User: A loop tyrosine stands out among the histidines and aspartates at this site on BaeB, a putative zinc-dependent hydrolase from bacteria. I have the target and a helical minibinder.

Target: MKVVLLNKNNTVYTSNAYLVLGNWNRLEDINTLIDVGADGSIISEIENVHSGVGKNKVDQIILTHNHFDHTKNLAAIKKQYNTKVYAFSPGDFVDELLKDGQMISIADMVFQVIHTPNHSSDSICLYCEEEGVLFSGDAPLRITSISGSYSNDFIRTIERLHRLNIRTIYSGHDLPLKKGVKEMLEMTLKNVKTARLLMMI

Starting binder: MPSEARELLEALRAFARQQGMSERELRDFIDAARNSRDRQHLRRFYDFLMRNPEFRRRHGRIIDEIRSLEAFKRLLRAA

Modelled complex:
Amino acid sequence: MKVVLLNKNNTVYTSNAYLVLGNWNRLEDINTLIDVGADGSIISEIENVHSGVGKNKVDQIILTHNHFDHTKNLAAIKKQYNTKVYAFSPGDFVDELLKDGQMISIADMVFQVIHTPNHSSDSICLYCEEEGVLFSGDAPLRITSISGSYSNDFIRTIERLHRLNIRTIYSGHDLPLKKGVKEMLEMTLKNVKTARLLMMI
Amino acid sequence: MPSEARELLEALRAFARQQGMSERELRDFIDAARNSRDRQHLRRFYDFLMRNPEFRRRHGRIIDEIRSLEAFKRLLRAA
């Protein structure tokens, strides 16, 4: 698969948005927009991406969660490309609900939906085992301090992600993380477990 | 309410309108950032705001009152 990062404008507060394409732009590939950002330039950016002759630019939209900076362009993009919108919770312009553990086709790959309710109750990650790719949205995967308070559900979420073979993270606001993913998740897991243990004392 | 807190609130409302945010969306976004387990959520918005040329041009007076994230948080709490 190919991942194209969109919405890099300094004048609008926006999340990252990702257009995910197959390696050979095949007709059967499911061109997927993961989040839609808040900068209206996203449509011209999408139109400038080469997606192959006779192929739609966007076949589906998946929202990582419902915050404004990830969803503002939803009405315009849905009107432009006439595509289905998937999310974990109901919302404006959402067509279908995703479930934890659900498998979904994105580009030329298969991803697992992982419910990660921390940043928001409707937050998800999308995991591709074959490529070792995670789209994390705004999930707080880098925790460097033991001074916080973390629920058992959050710790189980980090344990679940730590068991995966994640090599690359495409997050909601940062540059792609392509090195040290296992080390970061291991550090995060150790820190949140230590913080919980200190609370019990 | 302190005059600086009122001035910040008015600046944020004007900026939110320019961004296409309603007052409810602005409030919900700030509240979510405060309640998020991602402790950098409000910092991301603050850093964006302080780097934004339009915000700096239109609201230069409030920039001096929010020189740190902690000053920003204090004024938001007071508003």

How should I read the results of mutating the binder?

Model: All the structures and binding outcomes are computational estimates, and none has been measured. Each variant is built on the best design so far and compared with it.

User: What happens with E25D+F48Y+R51H?

Model: The binder's Glu25 lies against target Phe68, Phe48 covers the target loop from Asn10 to Tyr13, and Arg51 has no steady partner. The combination is predicted to be severely damaging. No reliable pose emerges, and no one mutation can be blamed.

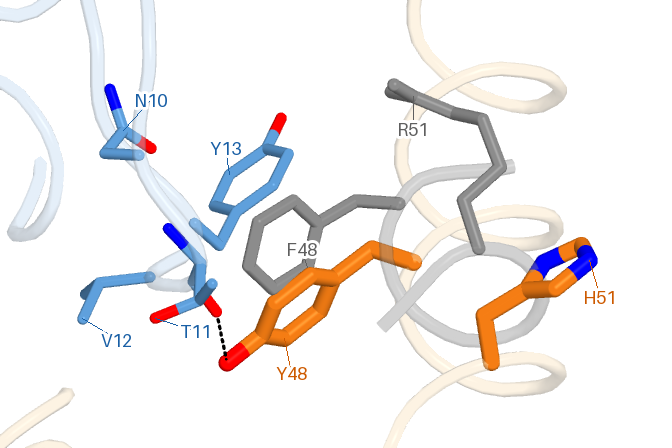
F48Y and R51H near target Asn10 to Tyr13, with old side chains gray, new ones orange and target residues blue. Throughout, dashed lines are the polar contacts of just the one model drawn; a bond that most other predictions lack is treated as absent in the text.

User: And E25I alone?

Model: This replaces the helix 2 glutamate beside target Phe68. The variant is less likely to bind, by the model. Its placement is uncertain, but a greasier side chain apparently isn't enough beside that ring.

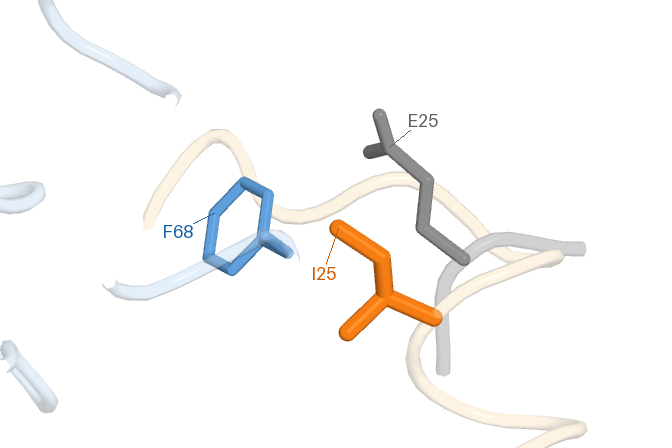
E25I near target Phe68, with the variant laid onto the earlier pose.

User: How about Q19W+R37K+F48Y?

Model: The binder's Gln19 hydrogen-bonds to the target backbone at Thr11 and Tyr13, Arg37 touches target Asn118, and Phe48 covers the Tyr13 loop. This variant comes out behind in the prediction, without a dependable pose. Tryptophan cannot reproduce glutamine's amide bonds, one possible cause among several.

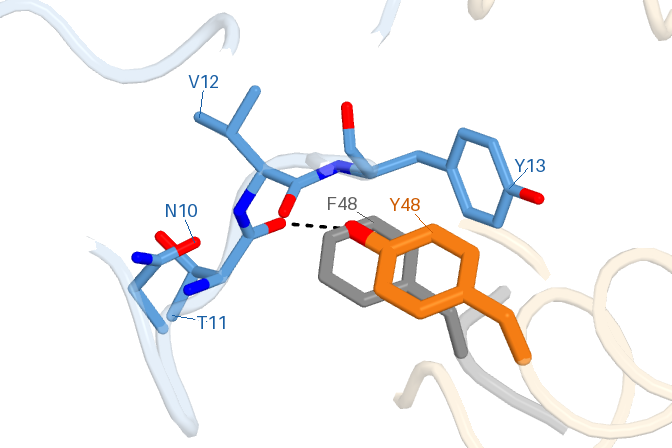
F48Y beside target Asn10 to Tyr13.

User: What does F48T do?

Model: It removes the helix 3 ring resting on target Asn10 to Tyr13, and is predicted to be deleterious. The model cannot settle on a pose, perhaps because this design relies on that broad contact.

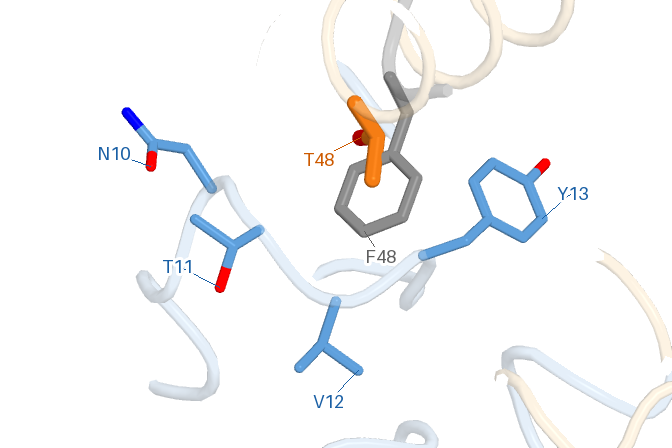
F48T beside target Asn10 to Tyr13.

User: What about R39M?

Model: Arg39, in a binder loop, only grazes target Ser147 to Tyr150. The mutation is predicted to be neutral, so it isn't kept. Methionine finds no lasting partner, while binder Gln40 gains a bond to target Arg142's backbone and Phe48 loses target Asn10. Position 39 seems peripheral.

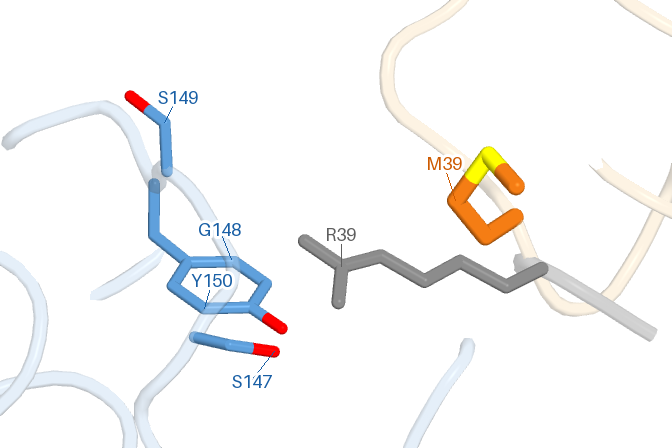
R39M near target Ser147 to Tyr150.

User: And M21H+R44Y+F48L?

Model: The binder's Met21 rests on target Phe68, Arg44 on His173, and Phe48 on the Tyr13 loop. The variant is expected to be a weaker binder. With these contacts altered together and no trustworthy pose, the cause is unclear.

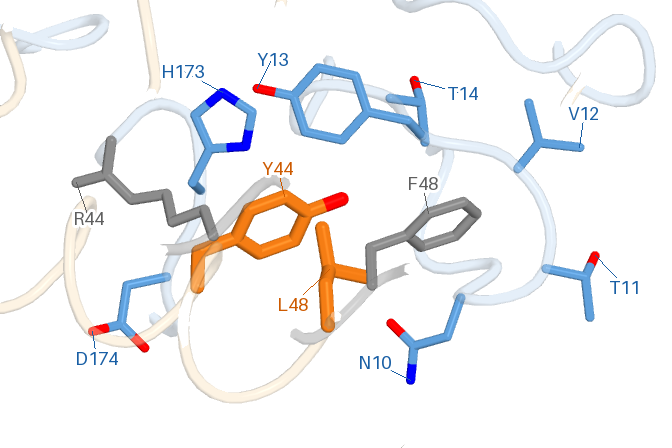
R44Y and F48L near target Asn10 to Thr14, His173 and Asp174.

User: How does R37S fare?

Model: The binder's loop residue Arg37 leans on target Asn118. Serine is predicted to be tolerated, without a gain worth keeping. It merely brushes target Asn118, Ser149 and Tyr150, suggesting that arginine contributes little in this pose.

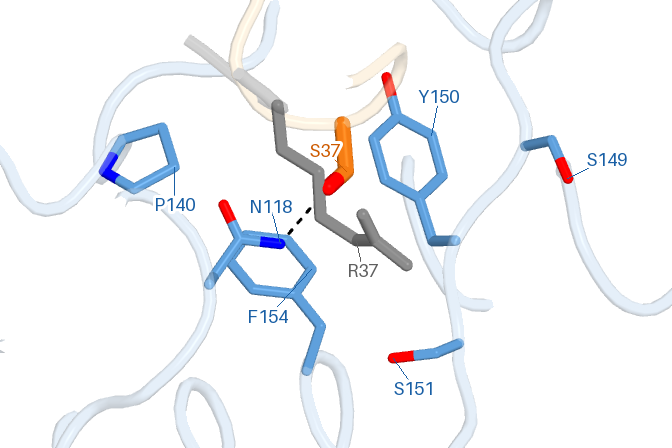
R37S near target Asn118, Ser149 and Tyr150.

User: And R44S?

Model: Arg44, on binder helix 3, lies against target His173. The mutation is predicted to be beneficial and is carried forward. Serine keeps that contact, and a small, uncharged side chain may let the helix sit more comfortably.

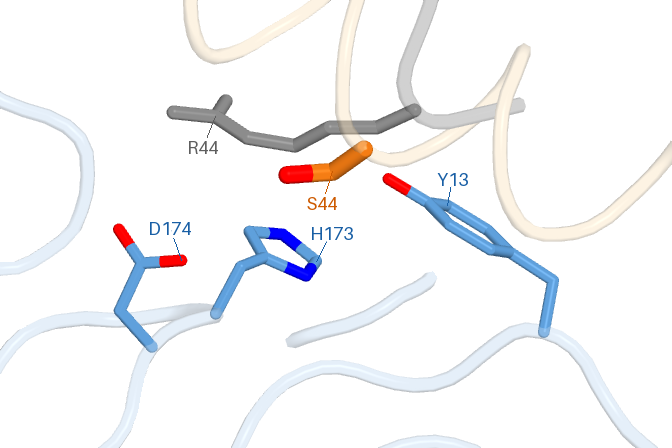
R44S near target Tyr13, His173 and Asp174.

User: What does R37L+H41N+A71E do on that background?

Model: Binder Arg37 now skims target Ser149, His41 packs against and hydrogen-bonds to target His119, and Ala71 has no regular contact. By the model, binding becomes less likely. Leu37 reaches target Pro140, Tyr150 and Phe154, Asn41 bonds to Asp138, and binder Gln40 engages Ser171 and Asp174. However, the binder loses its links from Gly20 and Glu25 to target Lys72 and from Asp38 to His119, which may outweigh those gains.

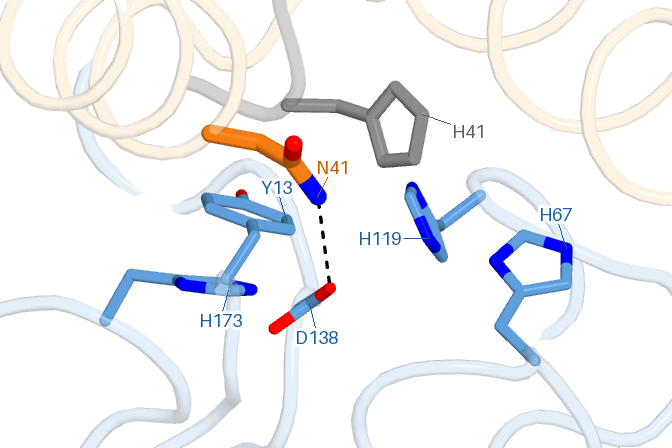
H41N near target His119, Asp138 and His173.

User: What about H41N by itself?

Model: It replaces the helix 3 histidine bonded to target His119, and comes out behind in the prediction. Asparagine still touches His119 but makes no hydrogen bond, a plausible cost in this pose.

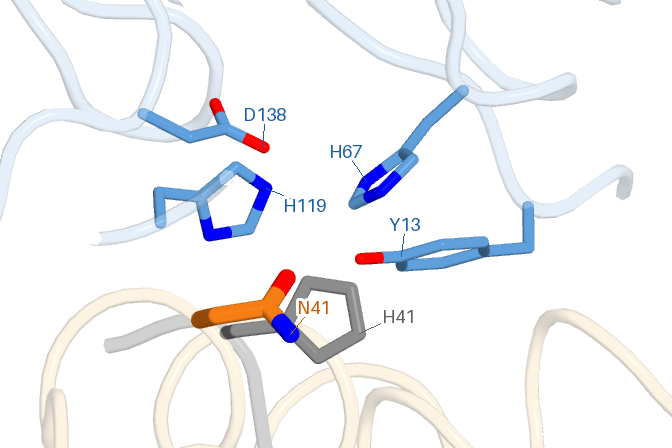
H41N near target His67, His119 and Asp138.

User: And R39Q+H41L+F48L?

Model: Binder Arg39 grazes target Ser147, His41 bonds to His119, and Phe48 sits on the Tyr13 loop. A much weaker binder is expected, and no credible pose appears. Leucine's side chain cannot hydrogen-bond at position 41, though that effect isn't isolated.

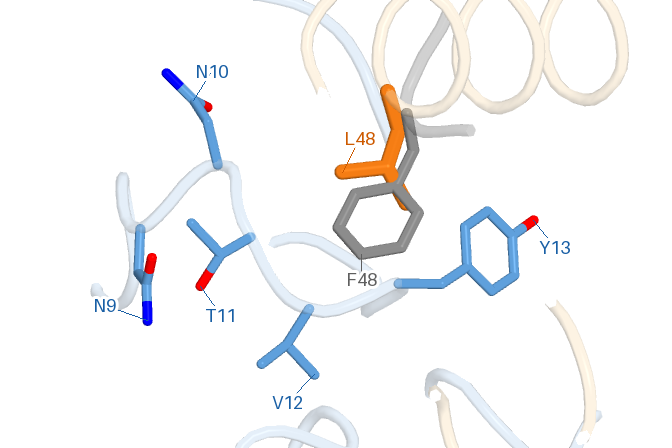
F48L beside target Asn9 to Tyr13.

User: What happens with R37L alone?

Model: Binder Arg37 has only its faint contact with target Ser149. The mutation is predicted to be deleterious. Leucine finds no stable partner and neighboring Asp38 stops packing on target His119, so the binder's loop may be unsettled.

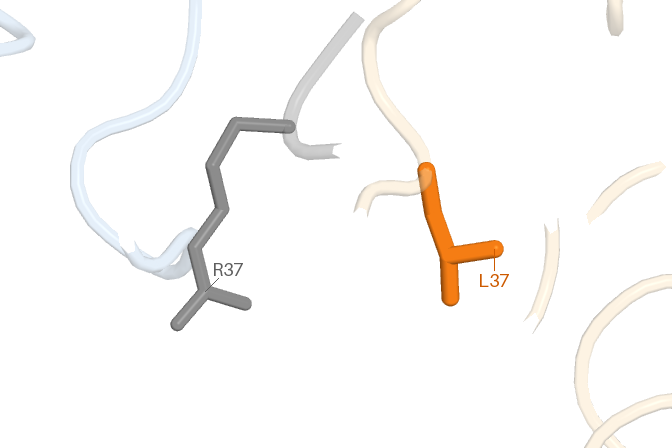
R37L, with the old binder laid onto the new pose and no target residue close enough to draw.

User: How about D28Q+Q40S+F45A?

Model: The binder's Asp28, on helix 2, and Gln40, on helix 3, lack steady partners, while Phe45 packs against target Tyr13. The set is predicted to be advantageous and becomes the best design so far. The pose shifts: Gln28 rests on target His67 and Phe68 and bonds to Phe68's backbone, Ser40 bonds to Asp174, and Ala45 hardly reaches Tyr13. Binder Arg37 gains target Ser149 and Tyr150, and Asp38 leaves His119 for Leu141's backbone. Less bulk may permit these new polar contacts, but the credit belongs to the whole set.

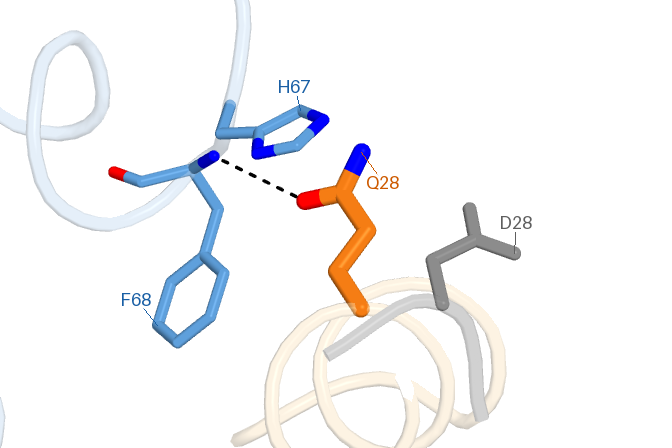
D28Q beside target His67 and Phe68, with the old binder laid onto the new pose.

User: What does H41N do in this pose?

Model: Binder His41 now sits among target His119, Asp138 and His173, hydrogen-bonding to Asp138. Asparagine comes out ahead in the prediction and is kept. It bonds to both Asp138 and His173, as an amide can donate and accept at once. The same mutation probably fared differently before because the helix presented it to different partners.

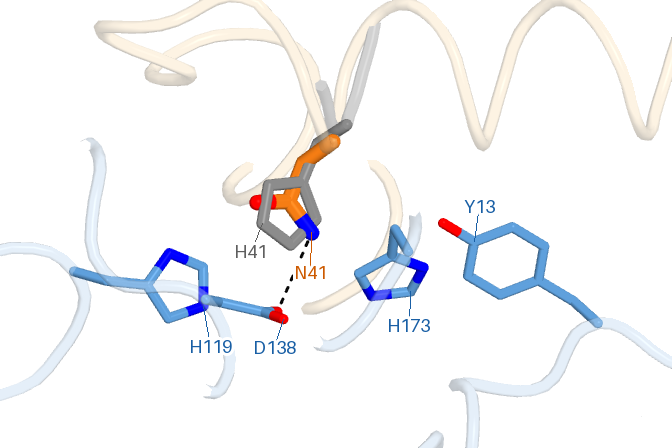
H41N among target Tyr13, His119, Asp138 and His173.

User: And R37L on this design?

Model: Binder Arg37 lies on target Pro140 and Tyr150 and bonds to Ser149's backbone. The swap is predicted to be neutral, so arginine stays. Leucine packs on Pro140, Tyr150 and Phe154, perhaps trading the hydrogen bond evenly for nonpolar contact.

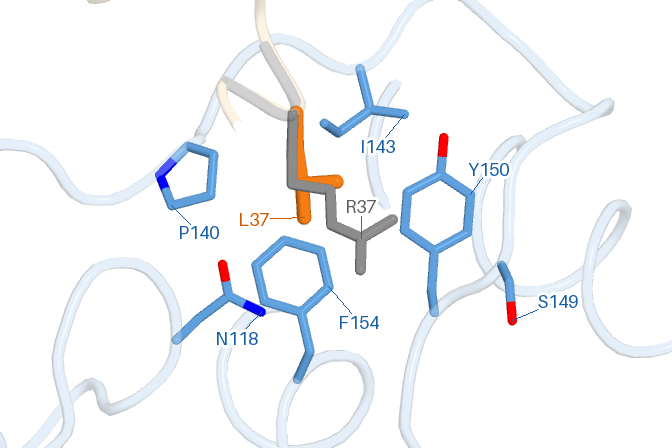
R37L near target Pro140, Ser149, Tyr150 and Phe154.

User: What about S22T+A32S+P53S?

Model: Binder Ser22 and Pro53 make no consistent contact, and Ala32, on helix 2, just reaches target His119. The model finds binding about equally likely, and the set isn't kept. Ser32 bonds to target His67, which may do little more than replace a bond to water.

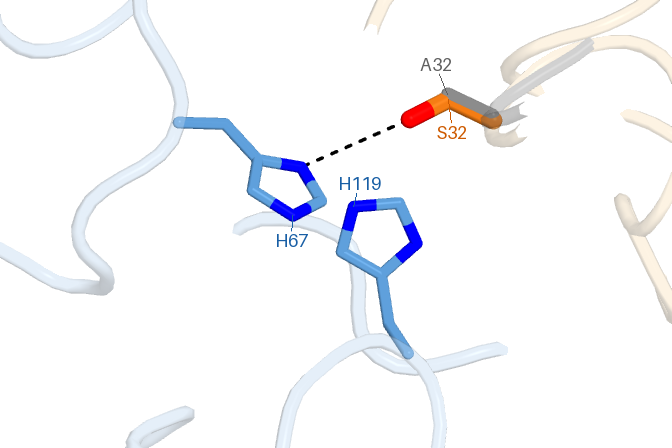
A32S near target His67 and His119.

User: And F48S?

Model: Binder Phe48 covers target Thr11, Val12 and Tyr13. Serine is predicted to be tolerated, but brings no gain and isn't adopted. It touches only Tyr13; binder Gln19 gains a bond to that residue's backbone while Ser44 loses hold of it. Given the earlier F48T result, the ring may matter less once other contacts support the binder.

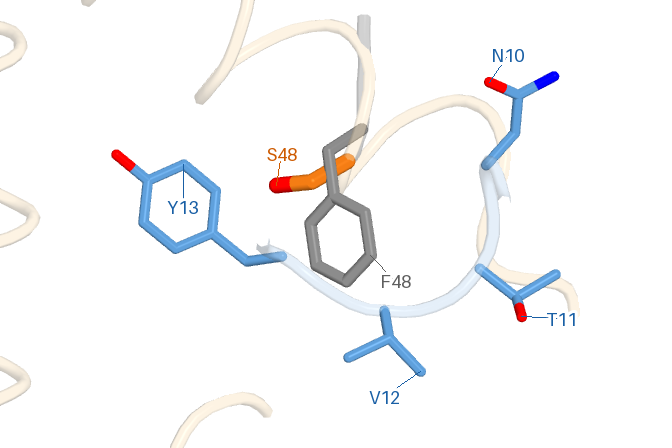
F48S beside target Asn10 to Tyr13.

User: Which design is best overall?

Model: The one carrying D28Q+Q40S+H41N+R44S+F45A. It is expected to be a far stronger binder than the start, and its interface is modelled with confidence.

Final binder: MPSEARELLEALRAFARQQGMSERELRQFIDAARNSRDRSNLRSAYDFLMRNPEFRRRHGRIIDEIRSLEAFKRLLRAA

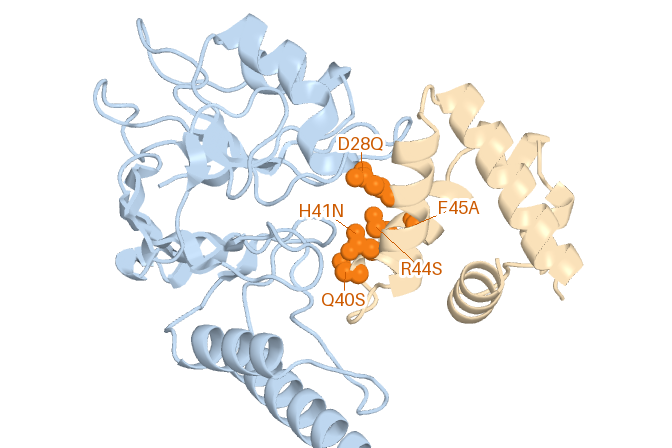
The final complex, with the target pale blue, the binder pale orange and the mutated side chains as orange spheres.

User: So what does this target want?

Model: The predictions favor compact polar side chains on binder helix 3: Ser40 for target Asp174, Asn41 for Asp138 and His173, and Ser44 for Tyr13 and His173. Binder Arg43 adds a salt bridge to Asp174, and a small residue at 45 fits this arrangement.

Around target Phe68, the favored design packs Met21, Glu25, Gln28 and Phe29, with Glu25 and Gly20's backbone also holding target Lys72. Binder Asp38 bonds to target Leu141's backbone, and in this pose either arginine or leucine at 37 suits Pro140 and Tyr150. Binder Phe48 covers the Tyr13 loop, though serine is tolerated there in the final design.

The predictions argue against isoleucine at 25, a bulky arginine at 44, and removing the ring at 48 before other contacts are established. They also warn against assuming that a mutation at 37 or 41 will behave the same way after the pose shifts.